# Fitting a minibinder to a leucine-rich repeat surface

Tyrosine is the signature residue of this site, recurring loop after loop among aspartates, serines and the occasional arginine. The target is a leucine-rich repeat domain-containing protein from Tenacibaculum maritimum.

Target sequence: VSYNKITSLEGFVQKGYLDVSYNKITSLKGFVQNGDLDVSYNKITSLKGFVQKGYLSARHIEIASLEGFVQKGYLDVSYNKITSLEGFVQKGYLGVSYNKITSLEGFVQKGYLDVSYNKITSLKGFVQNGDLDVSYNKITSLKGFVQNGELDVRHNKITSLEGFVQNGELDVRHNKITSLKGF

The binder is a 91-residue miniprotein that meets these loops with two helices.

Starting design: GEEELEELRRQARMAYLQAIKIIVRGAKEPETFRNPLGEIEVSAEGNIEISLGPDGEPIKRSPSTEKEIRELKREFEDKLDEVLEELEAAQ

Folding the sequences together gives this model.
């Protein structure tokens, strides 16, 4: 039922895959996810209080935060305005590419995390605990960072690996590294 | 310019994300996702074929695990970078 003028799902009982992308939904209050859900291209500015029960695609809904959202499955919130993941409890695959995140400080990784195409400048205060994609960001140094899982930092601004502890597969292609001194 | 290349990247990546959504959900029928640089085909069995640019061999994969999907994403982005660099050099 995508490309319609739906404004609310309150009272609707989902019976399988539901595609309500390209509608005018502004909130998911009163809706219980009972299958895979696509709410992309709506104007849902908050997922607070929503409990994910299946795959959720929520691209281009204009959210700035995942506060109060409960993840229980594969989550794709790419192409939004999220500025931080602090306080969010990851419980599965988390895709937040093409957002406005500047730091992962205080976030506890508990699964695969895709934060590619954001505005992250360092991994200070973040503990990697799973495979991590931070490609296409603005990271200039990995000093003090300890790798714990596969790490993709392609297309950043890294000039040196000094002080970085490698403990897995590492992809640093398309950075500005000129020397491995101190690595 | 750089803004035009970034828009092409965004559109190609959108097609990729739609194809991955189908694979994660469980493909039921063949689907094709087009973008200005090429197309992405997903079979009913969940096989994916990614064609970007006028030349070159398509990426053909059957991802079934989270790790395989991440590897496919990396391959897609590498190919997309390659095509966009070729377009930039041809201008």
């Amino acid at each position: 039922v995508s490309y319609n003028k739906i404004t609310s799902l309150e009272g609707f009982v989902q019976k399988g895959y539901l595609d309500v992308s390209y509608n005018k939904i502004t909130s998911l209050k009163g809706f219980v996810q009972n299958g895979d859900l696509d709410v992309s291209y709506n104007k849902i500015t908050s997922l607070k209080g929503f409990v994910q029960k299946g795959y959720l695609s929520a691209r281009h809904i204009e959210i700035a935060s995942l506060e109060g959202f409960v993840q229980k499955g594969y989550l794709d919130v790419s192409y939004n305005k999220i500025t931080s993941l602090e306080g969010f409890v990851q419980k599965g695959y988390l895709g937040v590419s093409y957002n406005k995140i500047t730091s992962l400080e205080g976030f506890v990784q508990k699964g695969y995390l895709d934060v590619s195409y954001n505005k992250i400048t360092s991994l200070k205060g973040f503990v990697q605990n799973g495979d991590l994609d931070v490609s296409y960001n603005k990271i200039t140094s990995l000093k003090g960072f300890v790798q714990n899982g596969e790490l993709d930092v392609r297309h950043n601004k890294i000039t040196s690996l000094e002080g970085f502890v490698q403990n897995g597969e590492l992809d640093v292609r398309h950075n500005k590294i000129t020397s491995l001194k101190g690595f | 310019g750089e803004e035009e290349l970034e828009e092409l990247r965004r559109q190609a990546r959108m097609a990729y994300l739609q194809a991955i959504k189908i694979i994660v959900r469980g493909a039921k029928e063949p689907e094709t996702f087009r973008n200005p640089l090429g197309e992405i085909e997903v079979s009913a069995e969940g096989n994916i074929e990614i064609s970007l640019g006028p030349d070159g061999e398509p990426i053909k994969r059957s991802p079934s695990t989270e790790k395989e999907i991440r590897e496919l994403k990396r391959e897609f982005e590498d190919k997309l970078d390659e095509v966009l660099e070729e377009l930039e050099a041809a201008q």

Every structure and outcome here comes from computation, with nothing measured at the bench. Each trial mutates the best design so far and is compared with it.

## 1. Asp81→Ala

Does Asp81→Ala weaken or strengthen the binder's grip? It greatly weakens the predicted grip. Asp81, on helix 2, hydrogen-bonds to the target's Tyr136 and His155, which alanine's methyl group cannot do. The variant cannot be placed reliably on the target, suggesting that these bonds are an anchor.

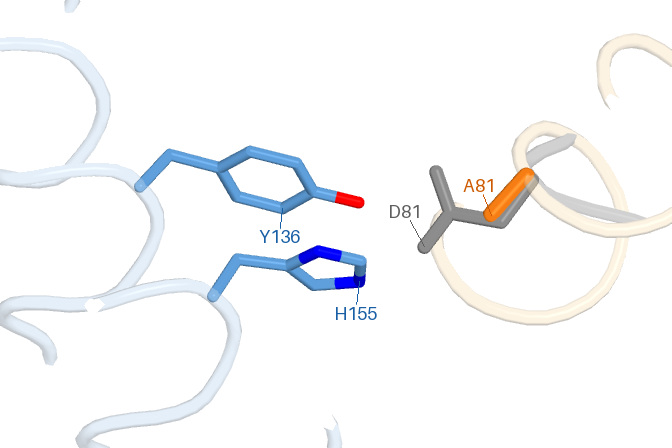
Asp81→Ala is laid onto the earlier pose, with the old side chain gray, the new one orange, and target Tyr136 and His155 blue. Dashes in these pictures mark polar contacts in a single prediction; the text goes by what most predictions agree on, which may be fewer bonds.

## 2. Glu66→Met and Asp81→Val

What happens to affinity when Glu66→Met and Asp81→Val enter helix 2? Predicted affinity falls steeply, and no dependable binding arrangement emerges. Glu66 only grazes target Tyr93 and Tyr112, while valine, like alanine, lacks Asp81's hydrogen-bonding ability. The previous trial makes position 81 the likelier cause.

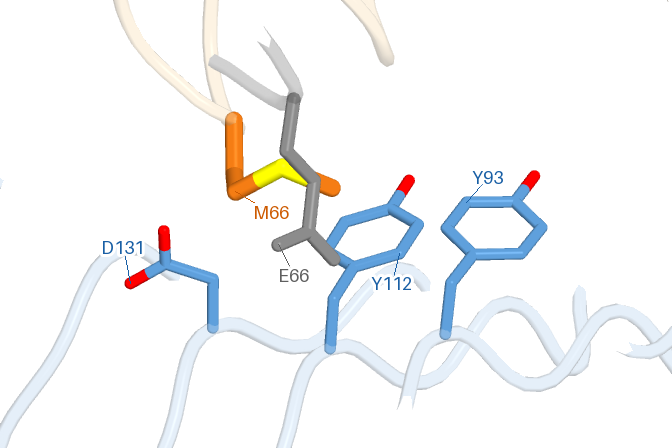
Glu66→Met appears with target Tyr93, Tyr112 and Asp131.

## 3. Lys21→Arg and Arg74→Ala

Do Lys21→Arg and Arg74→Ala give better affinity than the best design so far has? No, predicted affinity is far poorer, so the starting design stays. Lys21, on helix 1, forms a salt bridge with target Asp38 and rests against Tyr55, near the like-charged Arg59. The binder's Arg74, on helix 2, skims target Glu150, Asp152, Arg154 and Asp171. The variant's placement is uncertain, and neither mutation can be singled out.

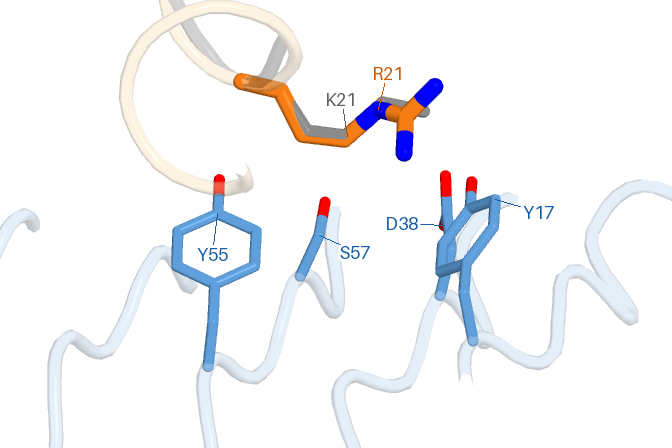
Lys21→Arg is laid onto the earlier pose beside target Tyr17, Asp38, Tyr55 and Ser57.

## 4. Arg13→Tyr

Is the interaction likely to be reinforced by Arg13→Tyr? Yes, it is predicted to be greatly reinforced, and the mutation is carried forward. Arg13, on helix 1, hydrogen-bonds to target Ser97, lies against Tyr98 and Tyr117, and pairs with Asp114. Tyrosine gives up that salt bridge, keeps the other contacts and adds target Tyr79. An aromatic ring seems to suit this tyrosine cluster better than a flexible, charged chain. Elsewhere, binder Lys73 gains a hydrogen bond to target Ser116.

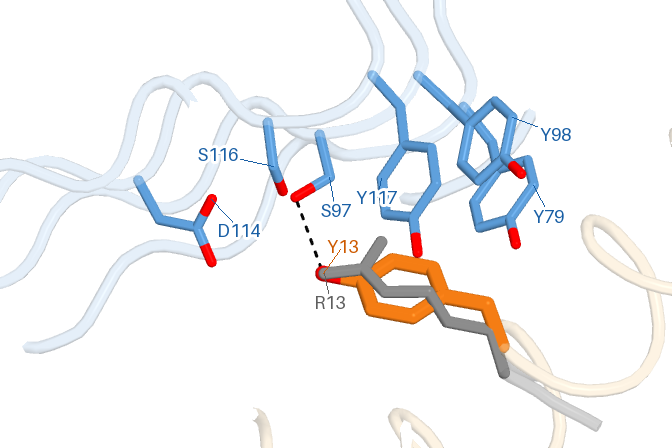
Arg13→Tyr is shown among target Tyr79, Ser97, Tyr98, Asp114, Ser116 and Tyr117.

## 5. Leu17→Ser and Arg74→Trp

Do Leu17→Ser and Arg74→Trp reduce the binder's affinity? Yes, they sharply reduce computed affinity and leave no trustworthy pose. In the best design so far, Leu17 on helix 1 leans on target Arg59 and Tyr79, and Arg74 now forms a salt bridge with target Glu150. Serine offers less nonpolar surface, and tryptophan replaces a charge with bulk. Either could be responsible.

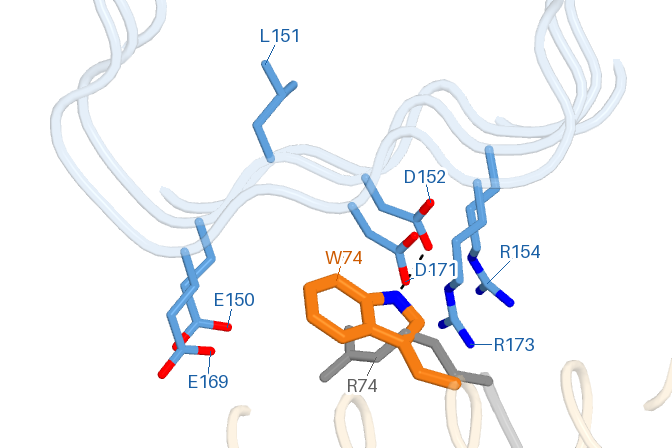
Arg74→Trp is shown near target Glu150, Asp152, Arg154, Glu169, Asp171 and Arg173.

## 6. Arg74→Gln

Would Arg74→Gln loosen or tighten the grip? It loosens the modelled grip by a wide margin. Glutamine hydrogen-bonds to target Asp152 but loses the salt bridge to Glu150 and the packing against Arg154. A salt bridge gained between binder Asp78 and target Arg154 does not compensate. This single mutation suggests that the largely acidic patch favors a long, positive side chain.

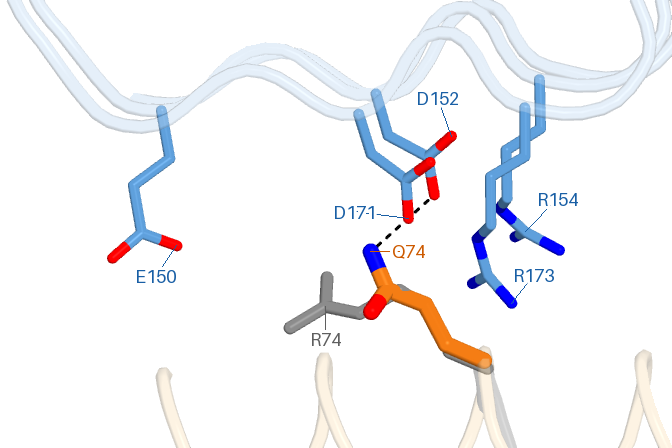
Arg74→Gln appears with target Glu150, Asp152, Arg154, Asp171 and Arg173.

## 7. Met14→Asp and Ile22→Arg

How does affinity respond when Met14→Asp and Ile22→Arg enter helix 1? Predicted affinity rises, and both mutations are kept. Met14 lies against target Tyr41 and Tyr79. Aspartate retains the contacts with target Tyr79, hydrogen-bonds to Tyr41 and His60, and forms a salt bridge with Arg59. Binder position 22 makes no lasting contact before or after, so the polar network around Asp14 is the more plausible explanation, although it is not tested alone.

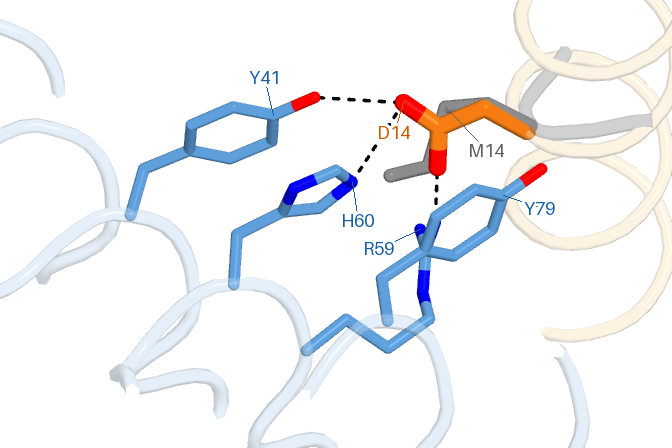
Met14→Asp is shown with target Tyr41, Arg59, His60 and Tyr79.

## 8. Tyr13→Arg and Lys73→Leu

Do Tyr13→Arg and Lys73→Leu improve on the affinity of the best design so far? No, expected affinity is much poorer. Arginine regains its salt bridge with target Asp114 but loses Tyr79, undoing trial 4. On helix 2, Lys73 pairs with target Asp114 and Asp133 and hydrogen-bonds to Ser116, whereas leucine merely brushes Asp133. Losing that charge probably adds to the cost, though its share is unknown.

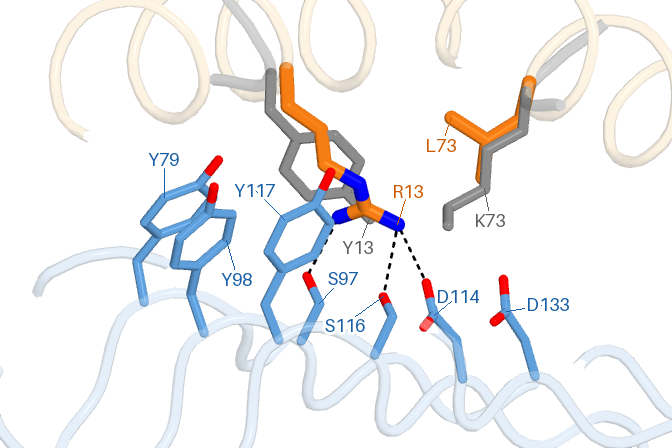
Tyr13→Arg and Lys73→Leu appear with target Tyr79, Ser97, Tyr98, Asp114, Ser116, Tyr117 and Asp133.

## 9. Lys67→His and Arg70→Phe

Are Lys67→His and Arg70→Phe likely to reinforce the interaction? No, they are predicted to undermine it severely. On helix 2, Lys67 forms a salt bridge with target Glu169, and Arg70 does so with target Asp131 and Glu150. Histidine offers a hydrogen bond to target Asp131, while phenylalanine sits against Tyr112 and the surrounding carboxylates. Both still touch the target, but contact seems a poor substitute for complementary charge.

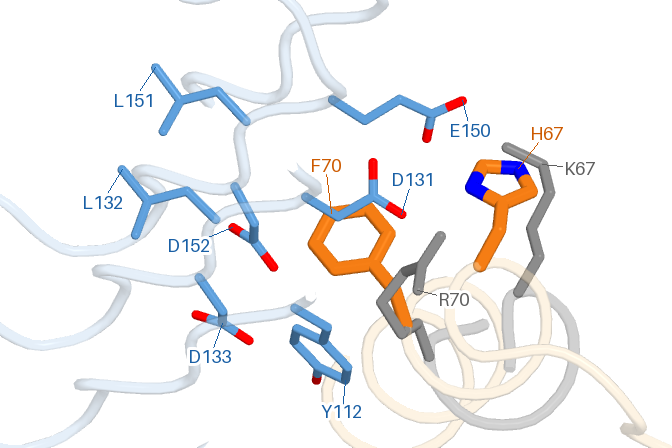
Arg70→Phe and Lys67→His are shown near target Tyr112, Asp131, Asp133, Glu150 and Asp152.

## 10. Lys21→Phe and Arg25→Ser

Do Lys21→Phe and Arg25→Ser lower affinity? No, they raise predicted affinity, and both are carried forward. Helix 1 gives up the salt bridges from Lys21 to target Asp38 and from Arg25 to target Asp36. In exchange, phenylalanine spreads across target Tyr17, Leu37, Asp38, Tyr55, Leu56, Ser57 and Tyr74, while serine still touches Tyr17 and Asp36. Broad aromatic packing may outweigh the lost charges, but the gain belongs to the pair.

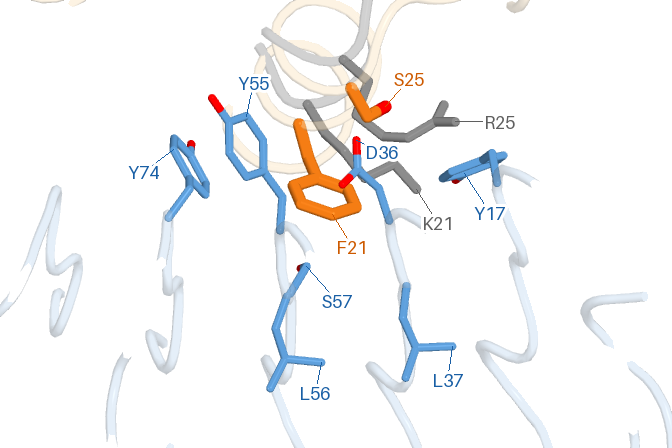
Lys21→Phe and Arg25→Ser appear with target Tyr17, Asp36, Leu37, Tyr55, Leu56, Ser57 and Tyr74.

## 11. Asp14→Trp and Arg70→His

Do Asp14→Trp and Arg70→His weaken or strengthen the grip? They weaken the computed grip drastically. Tryptophan finds no stable contact, so the network with target Tyr41, Arg59 and His60 disappears. Histidine hydrogen-bonds to target Tyr112, Asp114 and Asp133 but lacks arginine's salt bridges. Each helix loses charge pairing, and both losses may matter.

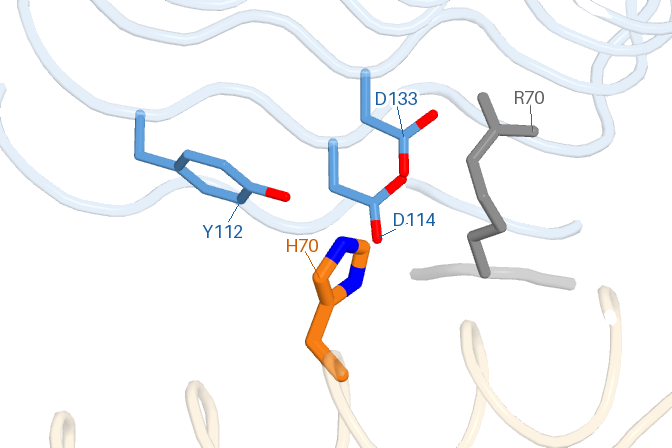
Arg70→His is shown with target Tyr112, Asp114 and Asp133, with the old binder laid onto the new pose.

## 12. Arg10→Ser

What happens to affinity when Arg10→Ser is introduced? Predicted affinity holds about steady, and Arg10 stays. At this helix 1 position, both residues make a backbone hydrogen bond to target Tyr79 and touch Tyr98. Serine trades packing against Tyr79 for another hydrogen bond to it, so arginine's length and charge appear dispensable.

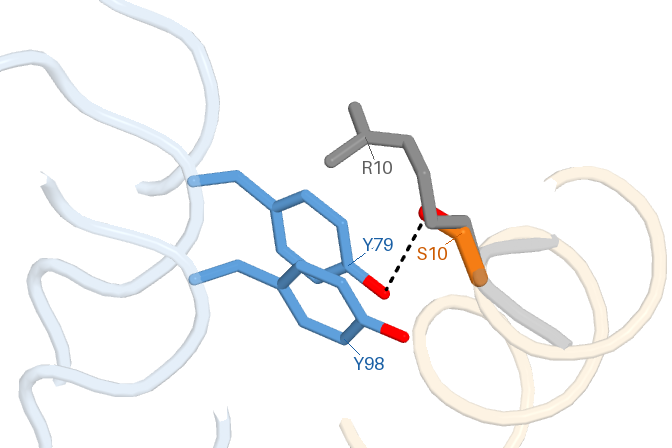
Arg10→Ser appears beside target Tyr79 and Tyr98.

## 13. Glu77→Ala

Does Glu77→Ala give better affinity than the best design so far has? No, modelled affinity is poorer. Glu77, on helix 2, hydrogen-bonds to target Tyr117 and forms a salt bridge with Arg154, which alanine scarcely reaches. The salt bridge from binder Lys67 to target Glu169 also goes. The glutamate probably helps by matching a positive spot in a mostly acidic region.

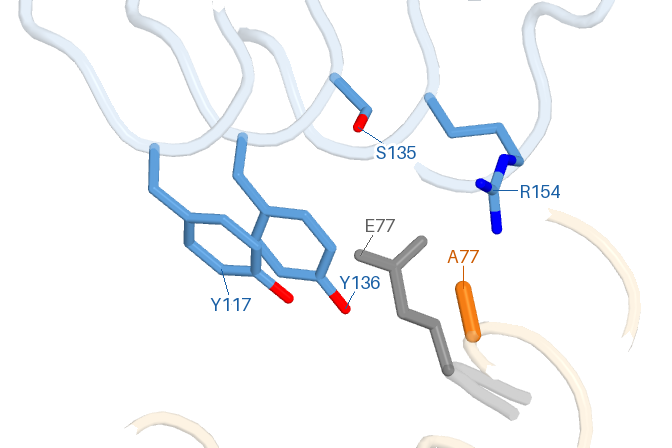
Glu77→Ala is shown with target Tyr117, Ser135, Tyr136 and Arg154.

## 14. Tyr13→His

Is Tyr13→His likely to reinforce the interaction? No, it is expected to undermine it, so Tyr13 stays. The smaller ring still meets target Tyr98 and Tyr117 but loses Tyr79 and the hydrogen bond to Ser97. Arginine makes that bond and also trails tyrosine, which suggests that spanning the whole cluster is what counts.

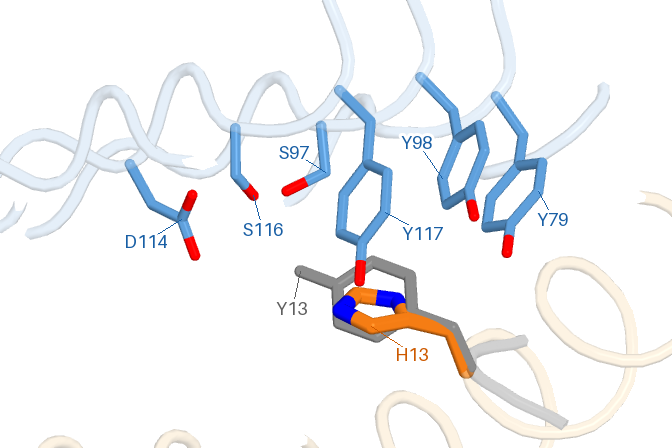
Tyr13→His is shown among target Tyr79, Ser97, Tyr98, Asp114, Ser116 and Tyr117.

## 15. Arg22→Trp and Glu66→Met

Do Arg22→Trp and Glu66→Met reduce affinity? No, they leave predicted affinity about as it is, and neither is kept. Tryptophan rests on target Tyr17, as Arg22 has since trial 10. Methionine removes a negative charge near target Asp131 and extends the packing from Tyr112 to Tyr74 and Tyr93. The contacts do not explain why this brings no gain.

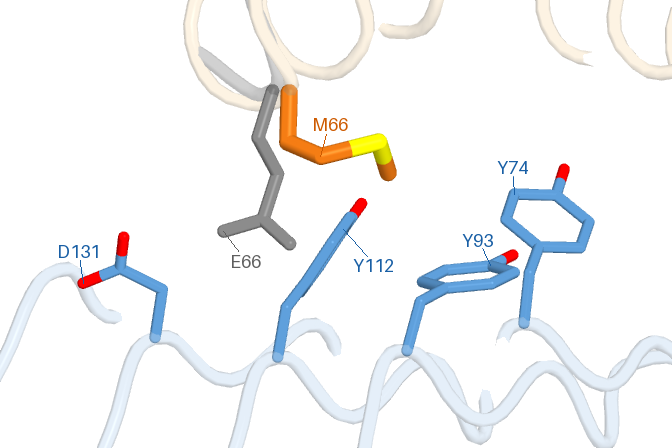
Glu66→Met appears with target Tyr74, Tyr93, Tyr112 and Asp131.

## What this target wants

The best design overall carries Arg13→Tyr, Met14→Asp, Lys21→Phe, Ile22→Arg and Arg25→Ser, and its predicted binding is far better than the starting design's.

Final design: GEEELEELRRQAYDAYLQAIFRIVSGAKEPETFRNPLGEIEVSAEGNIEISLGPDGEPIKRSPSTEKEIRELKREFEDKLDEVLEELEAAQ

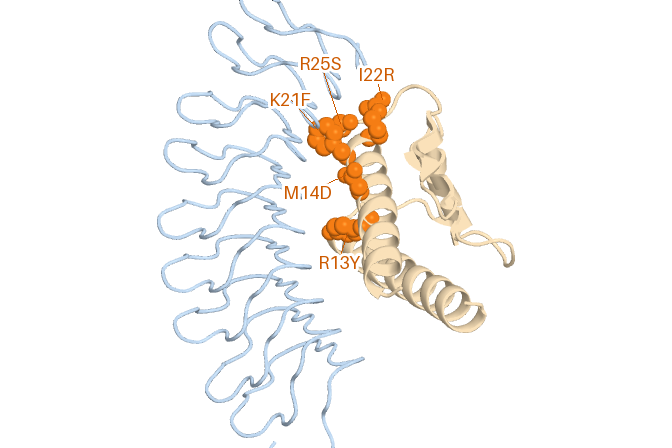
The final complex shows the target in pale blue and the binder in pale orange, with side chains that differ from the start as orange spheres.

On binder helix 1, the predictions favor aromatic rings facing the target's tyrosine clusters: tyrosine at 13, and phenylalanine at 21, tested together with serine at 25. Between them, they appear to favor aspartate at 14 for target Tyr41, Arg59 and His60, with the binder's Leu17 packed alongside.

On helix 2, they favor matched charges and hydrogen bonds. Lys67, Arg70, Lys73 and Arg74 face the target's Asp114, Asp131, Asp133, Glu150 and Glu169, although only Arg74 is tested alone. Farther along, they favor glutamate at 77 for target Tyr117 and Arg154, and aspartate at 81 for target Tyr136 and His155.

Binder position 10 looks tolerant, as do 22 and 66 when changed together. The changes to avoid, by these predictions, are replacing Tyr13 with arginine or histidine, stripping the positive charges that helix 2 presents to the target, and putting small nonpolar side chains at 77 or 81.